# Reshaping a nanobody against a helical DUF6673 protein

A methionine sits on one helix of the target, its flexible, greasy side chain touched by two phenylalanines of the starting nanobody. The target is a DUF6673 domain-containing protein from Eubacteriales, possibly just one domain of it.

Target sequence: MSMLKICGQELELDLFDADTMEIYEKSLNKVVERSKESAKHTELSNAEGIRETCGIMKDFFDEVFGDGTAEKLFKGKNNLAICMDAFGIVSSEAGKMKGQVNAITNKYNLNRAQRRQEGKKNKHGKNGAVVTPTGNASGRDNS

Starting nanobody: QVQLQESGGGLVQPGGSLRLSCAASGTFSWLFFAGWYRQAPGKERELVASIFIGGSIEYAESVEGRFTISRDNVKNTLYLQMNSLKPEDTAMYYCRDIFLLSWGQGTQVTVSS

In silico complex, binder last:
Amino acid sequence: MSMLKICGQELELDLFDADTMEIYEKSLNKVVERSKESAKHTELSNAEGIRETCGIMKDFFDEVFGDGTAEKLFKGKNNLAICMDAFGIVSSEAGKMKGQVNAITNKYNLNRAQRRQEGKKNKHGKNGAVVTPTGNASGRDNS
Amino acid sequence: QVQLQESGGGLVQPGGSLRLSCAASGTFSWLFFAGWYRQAPGKERELVASIFIGGSIEYAESVEGRFTISRDNVKNTLYLQMNSLKPEDTAMYYCRDIFLLSWGQGTQVTVSS
């Protein structure tokens, strides 16, 4: 779980929680889908583009953090720099949490392997999933 | 403000390959949603390929299977690998940060015998 400081507000994000991760992923996909249409607009005025992008970001924040969040963060304004900075903070913390999940998973897998090895006095690798010679036919087959 | 600099354009024969690069620098240079556009003489600027930071990619139908967009998140650089180039691919190619409404200066790609 991380507490994010965005626009003077504290927001809780816990992507270790499956329900929160699901909401985050679905909301991000909506950002992607709405942005695909926006990408086709090469002739929008700057003001129209800013409103469009800020609207996408505001909806993202309300879906992930709850109704009313975007109003607290952005105070009804469509400021591109503020909206994008807020989205950047969330995206950066999501990346860190995914790295932390991977690090925890690797630690537990290594520890479990060590306990199995220490718990057995027999040679265990002879009959099971022992290391085999790499069966990699050398990559030079096509060169 | 994000600043975008394209490179890698040039003259190439039909069937050839080029790799375009777009380096992002300055404030907000993350390239969360960015893409390559092209403009041939007398035509509207059109989306060629786009990539979202989460990995979602879209290609124009005319380039799918021949072009590959990718990104380097450490260098904040966007790439377009263009293979099997055709004369109709001749255009000025532009990098765009779509969310920040920012365009690069463009790099010319010319496919000609």

All structures and binding outcomes here are predicted by computer, not measured. Residues are numbered sequentially along each chain, without an antibody numbering scheme.

That methionine is target Met84, and the phenylalanines are binder Phe32 in CDR1 and Phe99 in CDR3. Binder Phe33 and Phe52 lie along the target helix bearing Val32, Ser35 and Lys36, while framework Tyr37 hydrogen-bonds to the backbone of target Ala39. Each trial changes the binder and is compared with the running best, initially this design.

## Trial 1: Leu100Arg

The modelled interface deteriorates with Leu100Arg. In CDR3, the leucine rests against target Leu80, whereas the arginine variant cannot be placed with confidence. A charge probably suits this nonpolar neighbour poorly.

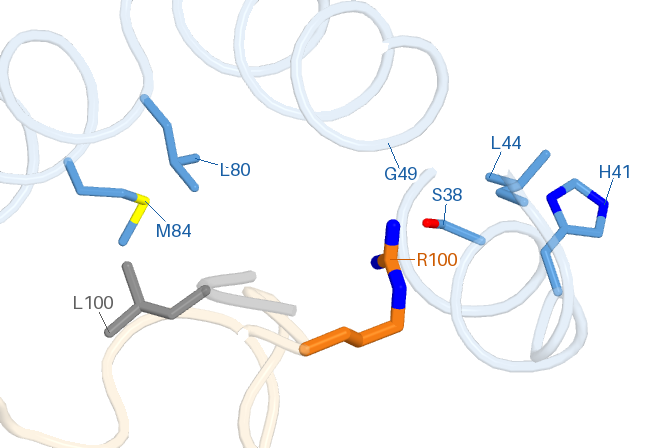
Leu100Arg laid onto the earlier pose near target Leu80 and Met84, with the old side chain gray, the new one orange and target residues blue. The close-ups each come from a single predicted structure, whose polar contacts are dashed; the text counts only contacts that most of the models share.

## Trial 2: Ile53Phe/Phe99Trp

Ile53Phe/Phe99Trp leaves the modelled interface about level. Binder Phe99 touches target Ser35, Thr53, Met57 and Met84. The larger tryptophan also reaches Val31 and Phe87 and hydrogen-bonds to Ser35. CDR2 position 53 has no lasting contact before or after, and the pose moves. The added contacts bring no net gain, so the starting design stays.

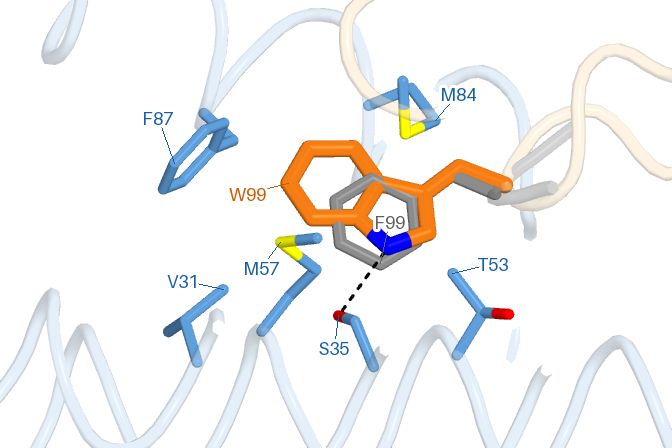
Phe99Trp among target Val31, Ser35, Thr53, Met57, Met84 and Phe87.

## Trial 3: Ile98Val/Phe99Trp

With Ile98Val/Phe99Trp, the modelled interface improves. Trp99 makes the same contacts as in trial 2, its indole offering a broad nonpolar face and an NH suited to target Ser35. The smaller Val98 keeps isoleucine's contact with target Ala39, and binder Leu101 now reaches target Asn46. Neither change is tested alone, so the credit belongs to the pair, which enters the running best.

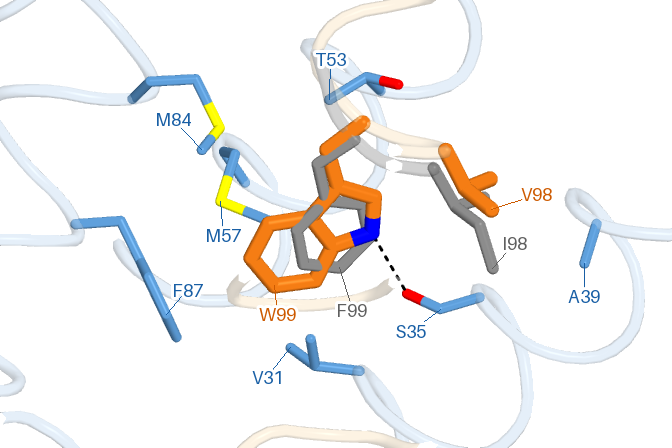
Ile98Val/Phe99Trp with target Ser35, Ala39, Met84 and Phe87.

## Trial 4: Phe28Tyr/Gly54Asp

Phe28Tyr/Gly54Asp makes the modelled interface deteriorate. In CDR1, Tyr28 loses phenylalanine's contact with target Ala81. In CDR2, Asp54 brings a charge against nonpolar target Val32, where glycine had no steady partner. Despite new contacts elsewhere, binder Phe33 lets go of target Lys36 and Ala39, and binder Arg96 loses its hydrogen bond to the Ala39 backbone. Either change could be responsible.

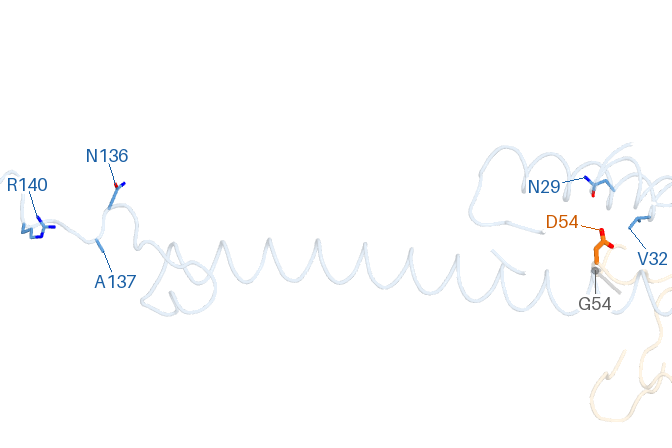
Gly54Asp near target Asn29 and Val32.

## Trial 5: Gly55Tyr/Trp99Asn

The modelled interface deteriorates sharply under Gly55Tyr/Trp99Asn, and no reliable pose emerges. Gly55 in CDR2 had no regular contact to lose, whereas Trp99 filled the space between target helices. A small, polar asparagine would probably leave that space empty, though the bulk of Tyr55 may also interfere.

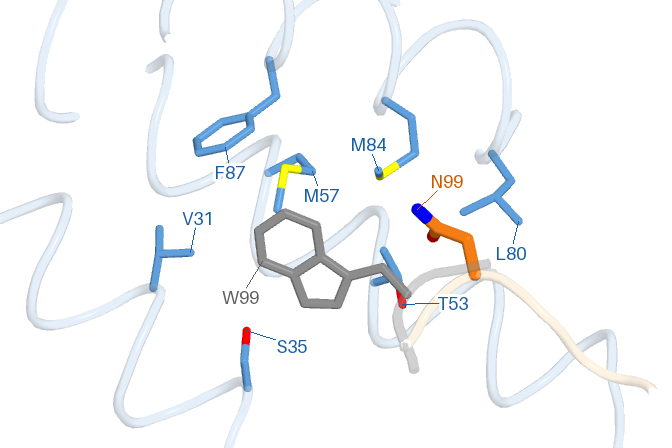
Trp99Asn laid onto the earlier pose among target Val31, Met57, Met84 and Phe87.

## Trial 6: Arg96Leu

Arg96Leu causes a large deterioration of the modelled interface. This CDR3 arginine hydrogen-bonds to the backbone of target Ala39 and His41, where a helix gives way to a loop. Leucine's side chain cannot donate such bonds, which probably explains why the variant has no dependable pose.

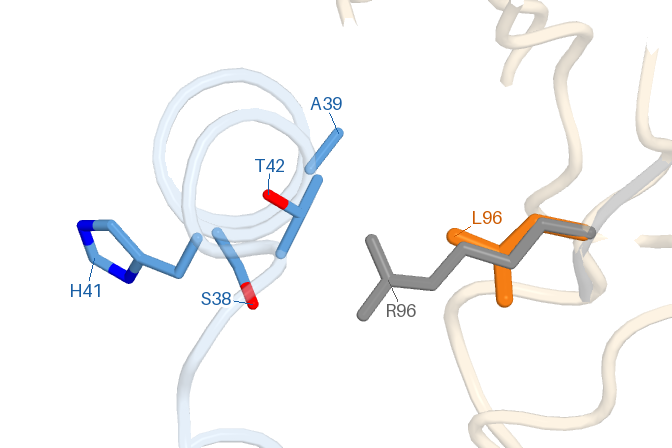
Arg96Leu laid onto the earlier pose beside target Ala39 and His41.

## Trial 7: Ile53Phe

On its own, Ile53Phe leaves the modelled interface essentially unchanged. The pose moves, but neither side chain keeps hold of the target. The ring seems to have little to engage, and it is not carried forward.

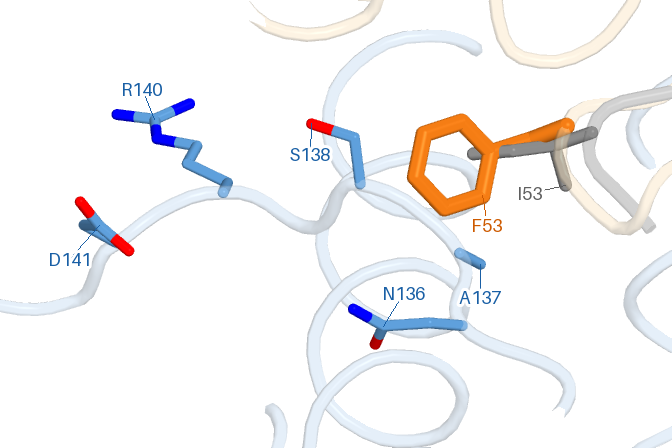
Ile53Phe near target Asn136, Ala137 and Ser138.

## Trial 8: Phe28Asp/Val98Met

The modelled interface deteriorates after Phe28Asp/Val98Met, and the binder's placement becomes uncertain. Aspartate replaces the ring that lay on target Ala81, while methionine lengthens the side chain facing target Ala39. Lost nonpolar contact and crowding are both plausible causes.

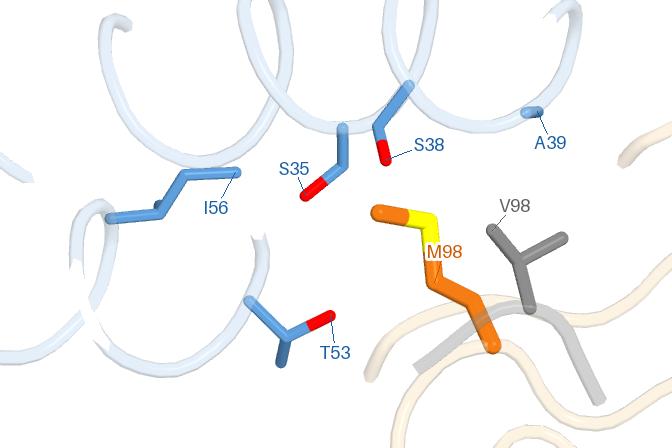
Val98Met near target Ser35, Ser38 and Ala39.

## Trial 9: Ile53Val/Gly55Thr

Ile53Val/Gly55Thr brings a deterioration of the modelled interface. Neither original residue had a steady partner. Now, in a shifted pose, Val53 grazes target Asn136 and Thr55 meets target Val32. These contacts do not explain the setback, although replacing glycine may strain the CDR2 turn.

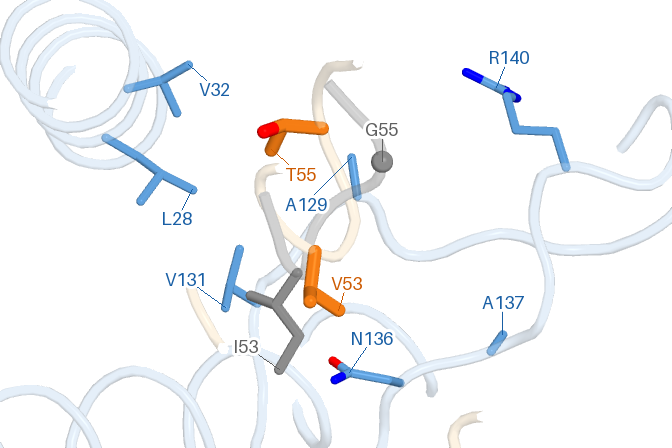
Ile53Val/Gly55Thr near target Val32 and Asn136.

## Trial 10: Phe33Asp/Ile53Phe

With Phe33Asp/Ile53Phe, the modelled interface deteriorates severely, leaving no trustworthy pose. Ile53Phe alone was about neutral, which points to Phe33Asp. The CDR1 ring covered target Ser35, Lys36 and Ala39, and a short carboxylate is unlikely to replace that packing, even near a lysine.

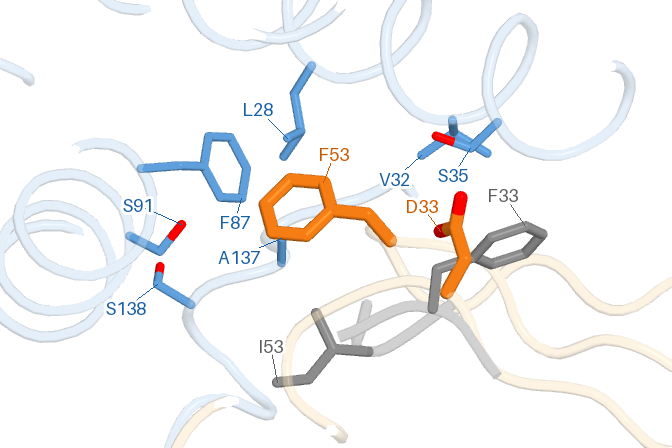
Phe33Asp/Ile53Phe laid onto the earlier pose near target Val32, Ser35 and Phe87.

## Trial 11: Leu101Tyr

The modelled interface improves with Leu101Tyr. The CDR3 leucine touched target Asn46, Gly49 and Ile50. Tyrosine keeps Gly49, leans on Leu44 and hydrogen-bonds to the Leu44 backbone. Meanwhile, the backbone of binder Trp99 gains a hydrogen bond to target Thr53. A ring with a polar group appears to suit this junction of loop and helix, and Tyr101 joins the running best.

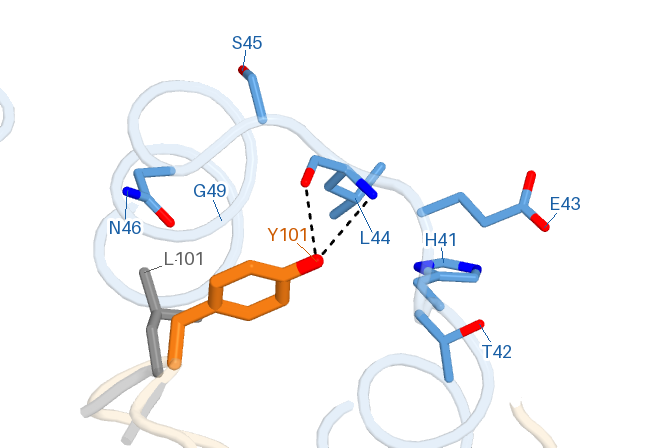
Leu101Tyr beside target Leu44, Asn46 and Gly49.

## Trial 12: Leu100Tyr

Leu100Tyr makes the modelled interface deteriorate markedly. Tyrosine touches target Leu80 and Met84, just as leucine does in the running best, but the bond from the binder's Trp99 backbone to target Thr53 disappears. The bulkier residue may displace its neighbour in CDR3.

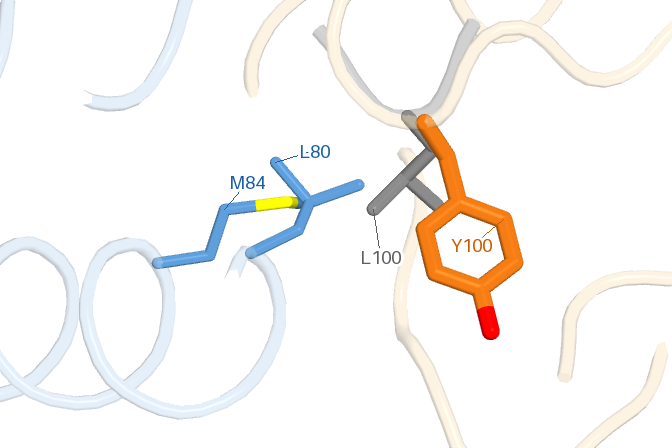
Leu100Tyr against target Leu80 and Met84.

## Trial 13: Ser56Arg/Leu100Gln

A steep deterioration of the modelled interface follows Ser56Arg/Leu100Gln, with no credible pose. Ser56 in CDR2 only brushed target Val32 and Lys36, and arginine might repel that lysine. Glutamine offers a polar amide to target Leu80 and Met84, probably a poor substitute for leucine. The two effects cannot be separated.

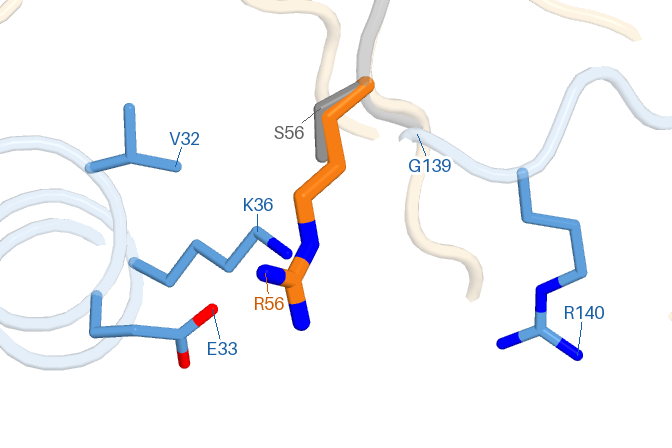
Ser56Arg laid onto the earlier pose near target Val32, Glu33 and Lys36.

## Trial 14: Phe28Tyr/Tyr101Phe

Under Phe28Tyr/Tyr101Phe, the modelled interface deteriorates greatly and the pose is in doubt. Position 101 loses the hydroxyl available to bond with the backbone of target Leu44, while position 28 gains one near nonpolar target Ala81. Both may matter, since Phe28Tyr also featured in the setback of trial 4.

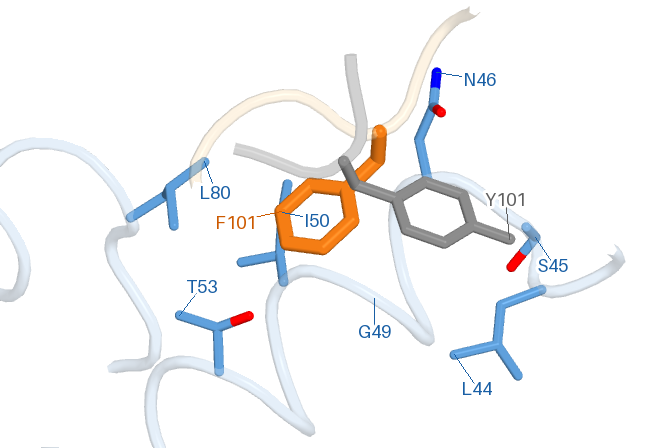
Tyr101Phe near target Leu44, Asn46 and Gly49.

## Trial 15: Ser56Thr/Leu100Lys

The modelled interface deteriorates heavily with Ser56Thr/Leu100Lys, which yields no convincing pose. Threonine adds only a methyl group at the fringe of the interface. Lysine puts a charge where leucine met target Leu80 and Met84, making it the likelier cause in light of trial 1.

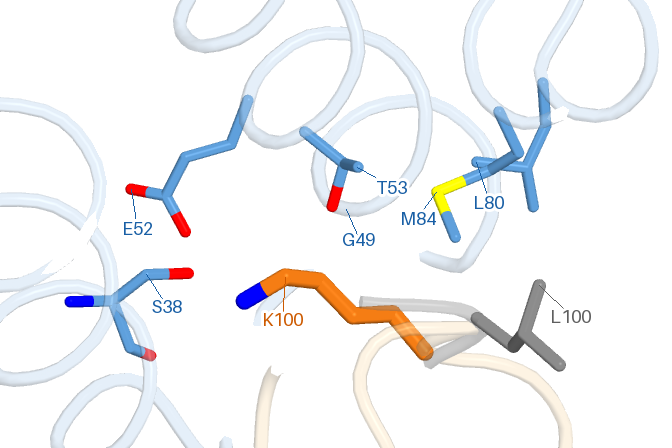
Leu100Lys laid onto the earlier pose near target Leu80 and Met84.

## Trial 16: Trp99Thr/Leu100Trp

Trp99Thr/Leu100Trp produces a major deterioration of the modelled interface. Thr99 retains none of tryptophan's steady contacts, and Trp100 keeps target Leu80 but trades Met84 for Gly49. As the pose shifts, some contacts form elsewhere, but binder Phe33 leaves target Ser35 and Lys36, and binder Phe52 leaves target Val32. An indole one position along apparently cannot do the same job.

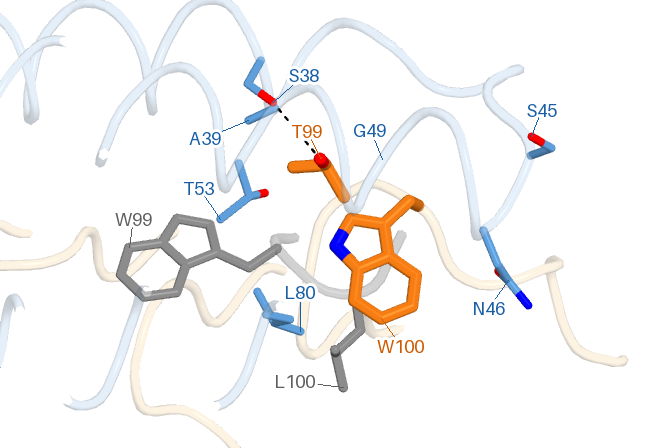
Trp99Thr/Leu100Trp, with the old binder laid onto the new pose, near target Gly49, Thr53 and Leu80.

## Trial 17: Phe52Tyr/Tyr101Trp

With Phe52Tyr/Tyr101Trp, the modelled interface improves greatly. Tyr52 stays on target Val32, as phenylalanine did. Trp101 gives up tyrosine's bond to target Leu44, but spreads across His41, Leu44, Gly49 and Glu52 and hydrogen-bonds to Thr53 and the Gly49 backbone. In the adjusted pose, binder Phe33 exchanges target Ala39 for Val32, and binder Val98 adds target Ser38. The contacts suggest a large role for Trp101, but the changes are not tested separately. Both enter the running best.

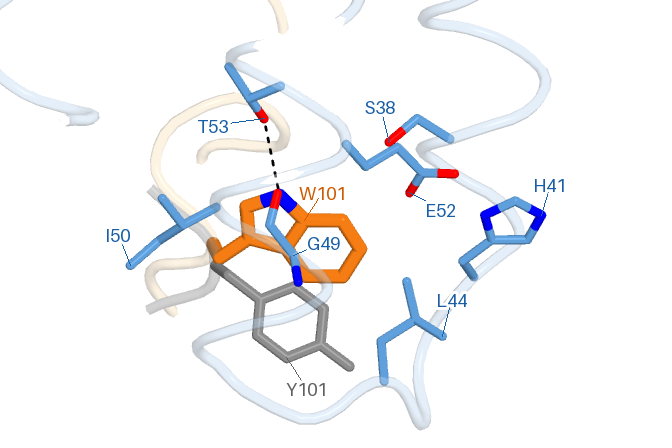
Tyr101Trp among target His41, Leu44, Gly49, Glu52 and Thr53.

## Trial 18: Ser56Asp/Leu100Arg

The modelled interface deteriorates drastically with Ser56Asp/Leu100Arg, and the binder has no assured position. Ser56 hydrogen-bonds to target Lys36 in the running best, and aspartate could in principle pair with that lysine. Any such benefit is outweighed, probably by the arginine facing target Leu80 and Met84, a change that was unfavorable alone.

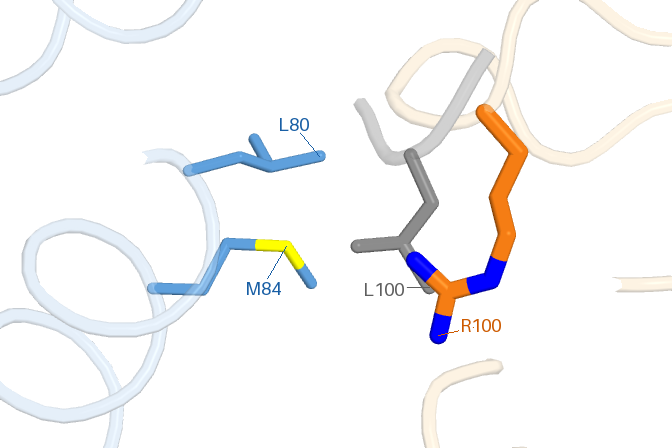
Leu100Arg beside target Leu80 and Met84.

## The resulting design

The overall best comes from trial 17 and differs from the start by Phe52Tyr/Ile98Val/Phe99Trp/Leu101Trp. Its modelled interface is greatly improved and confidently predicted.

Its sequence is: QVQLQESGGGLVQPGGSLRLSCAASGTFSWLFFAGWYRQAPGKERELVASIYIGGSIEYAESVEGRFTISRDNVKNTLYLQMNSLKPEDTAMYYCRDVWLWSWGQGTQVTVSS

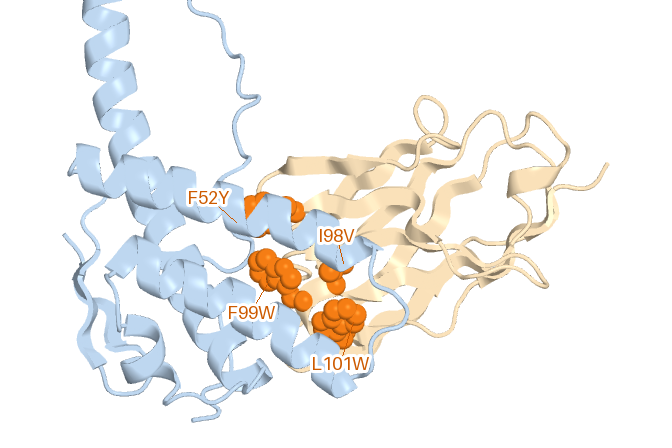
The whole final complex, with the target pale blue, the binder pale orange and side chains that differ from the start as orange spheres.

## What this target wants from a binder

The predictions favor an interface built around CDR3. The best design sets a large aromatic, Trp99, among target Val31, Met57, Met84 and Phe87, with a hydrogen bond to Ser35. Binder position 101 favors a ring that can also hydrogen-bond, with tryptophan in the best design. Between them, position 100 prefers leucine against target Leu80 and Met84, as every charged, polar or aromatic replacement appears in a poorer variant. Binder Arg96 supplies donors to the target backbone at Ala39 and His41, and compact Val98 fits beside Ala39.

Around this core, the predictions favor keeping the binder's rings, with Phe28 on target Ala81, and Phe33 and Tyr52 along the Val32 helix. They argue against small polar residues at binder positions 33 and 99 and, more tentatively because the changes came in pairs, against replacing Phe28 or the CDR2 glycines 54 and 55. Extra bulk at binder position 53 offers no predicted benefit.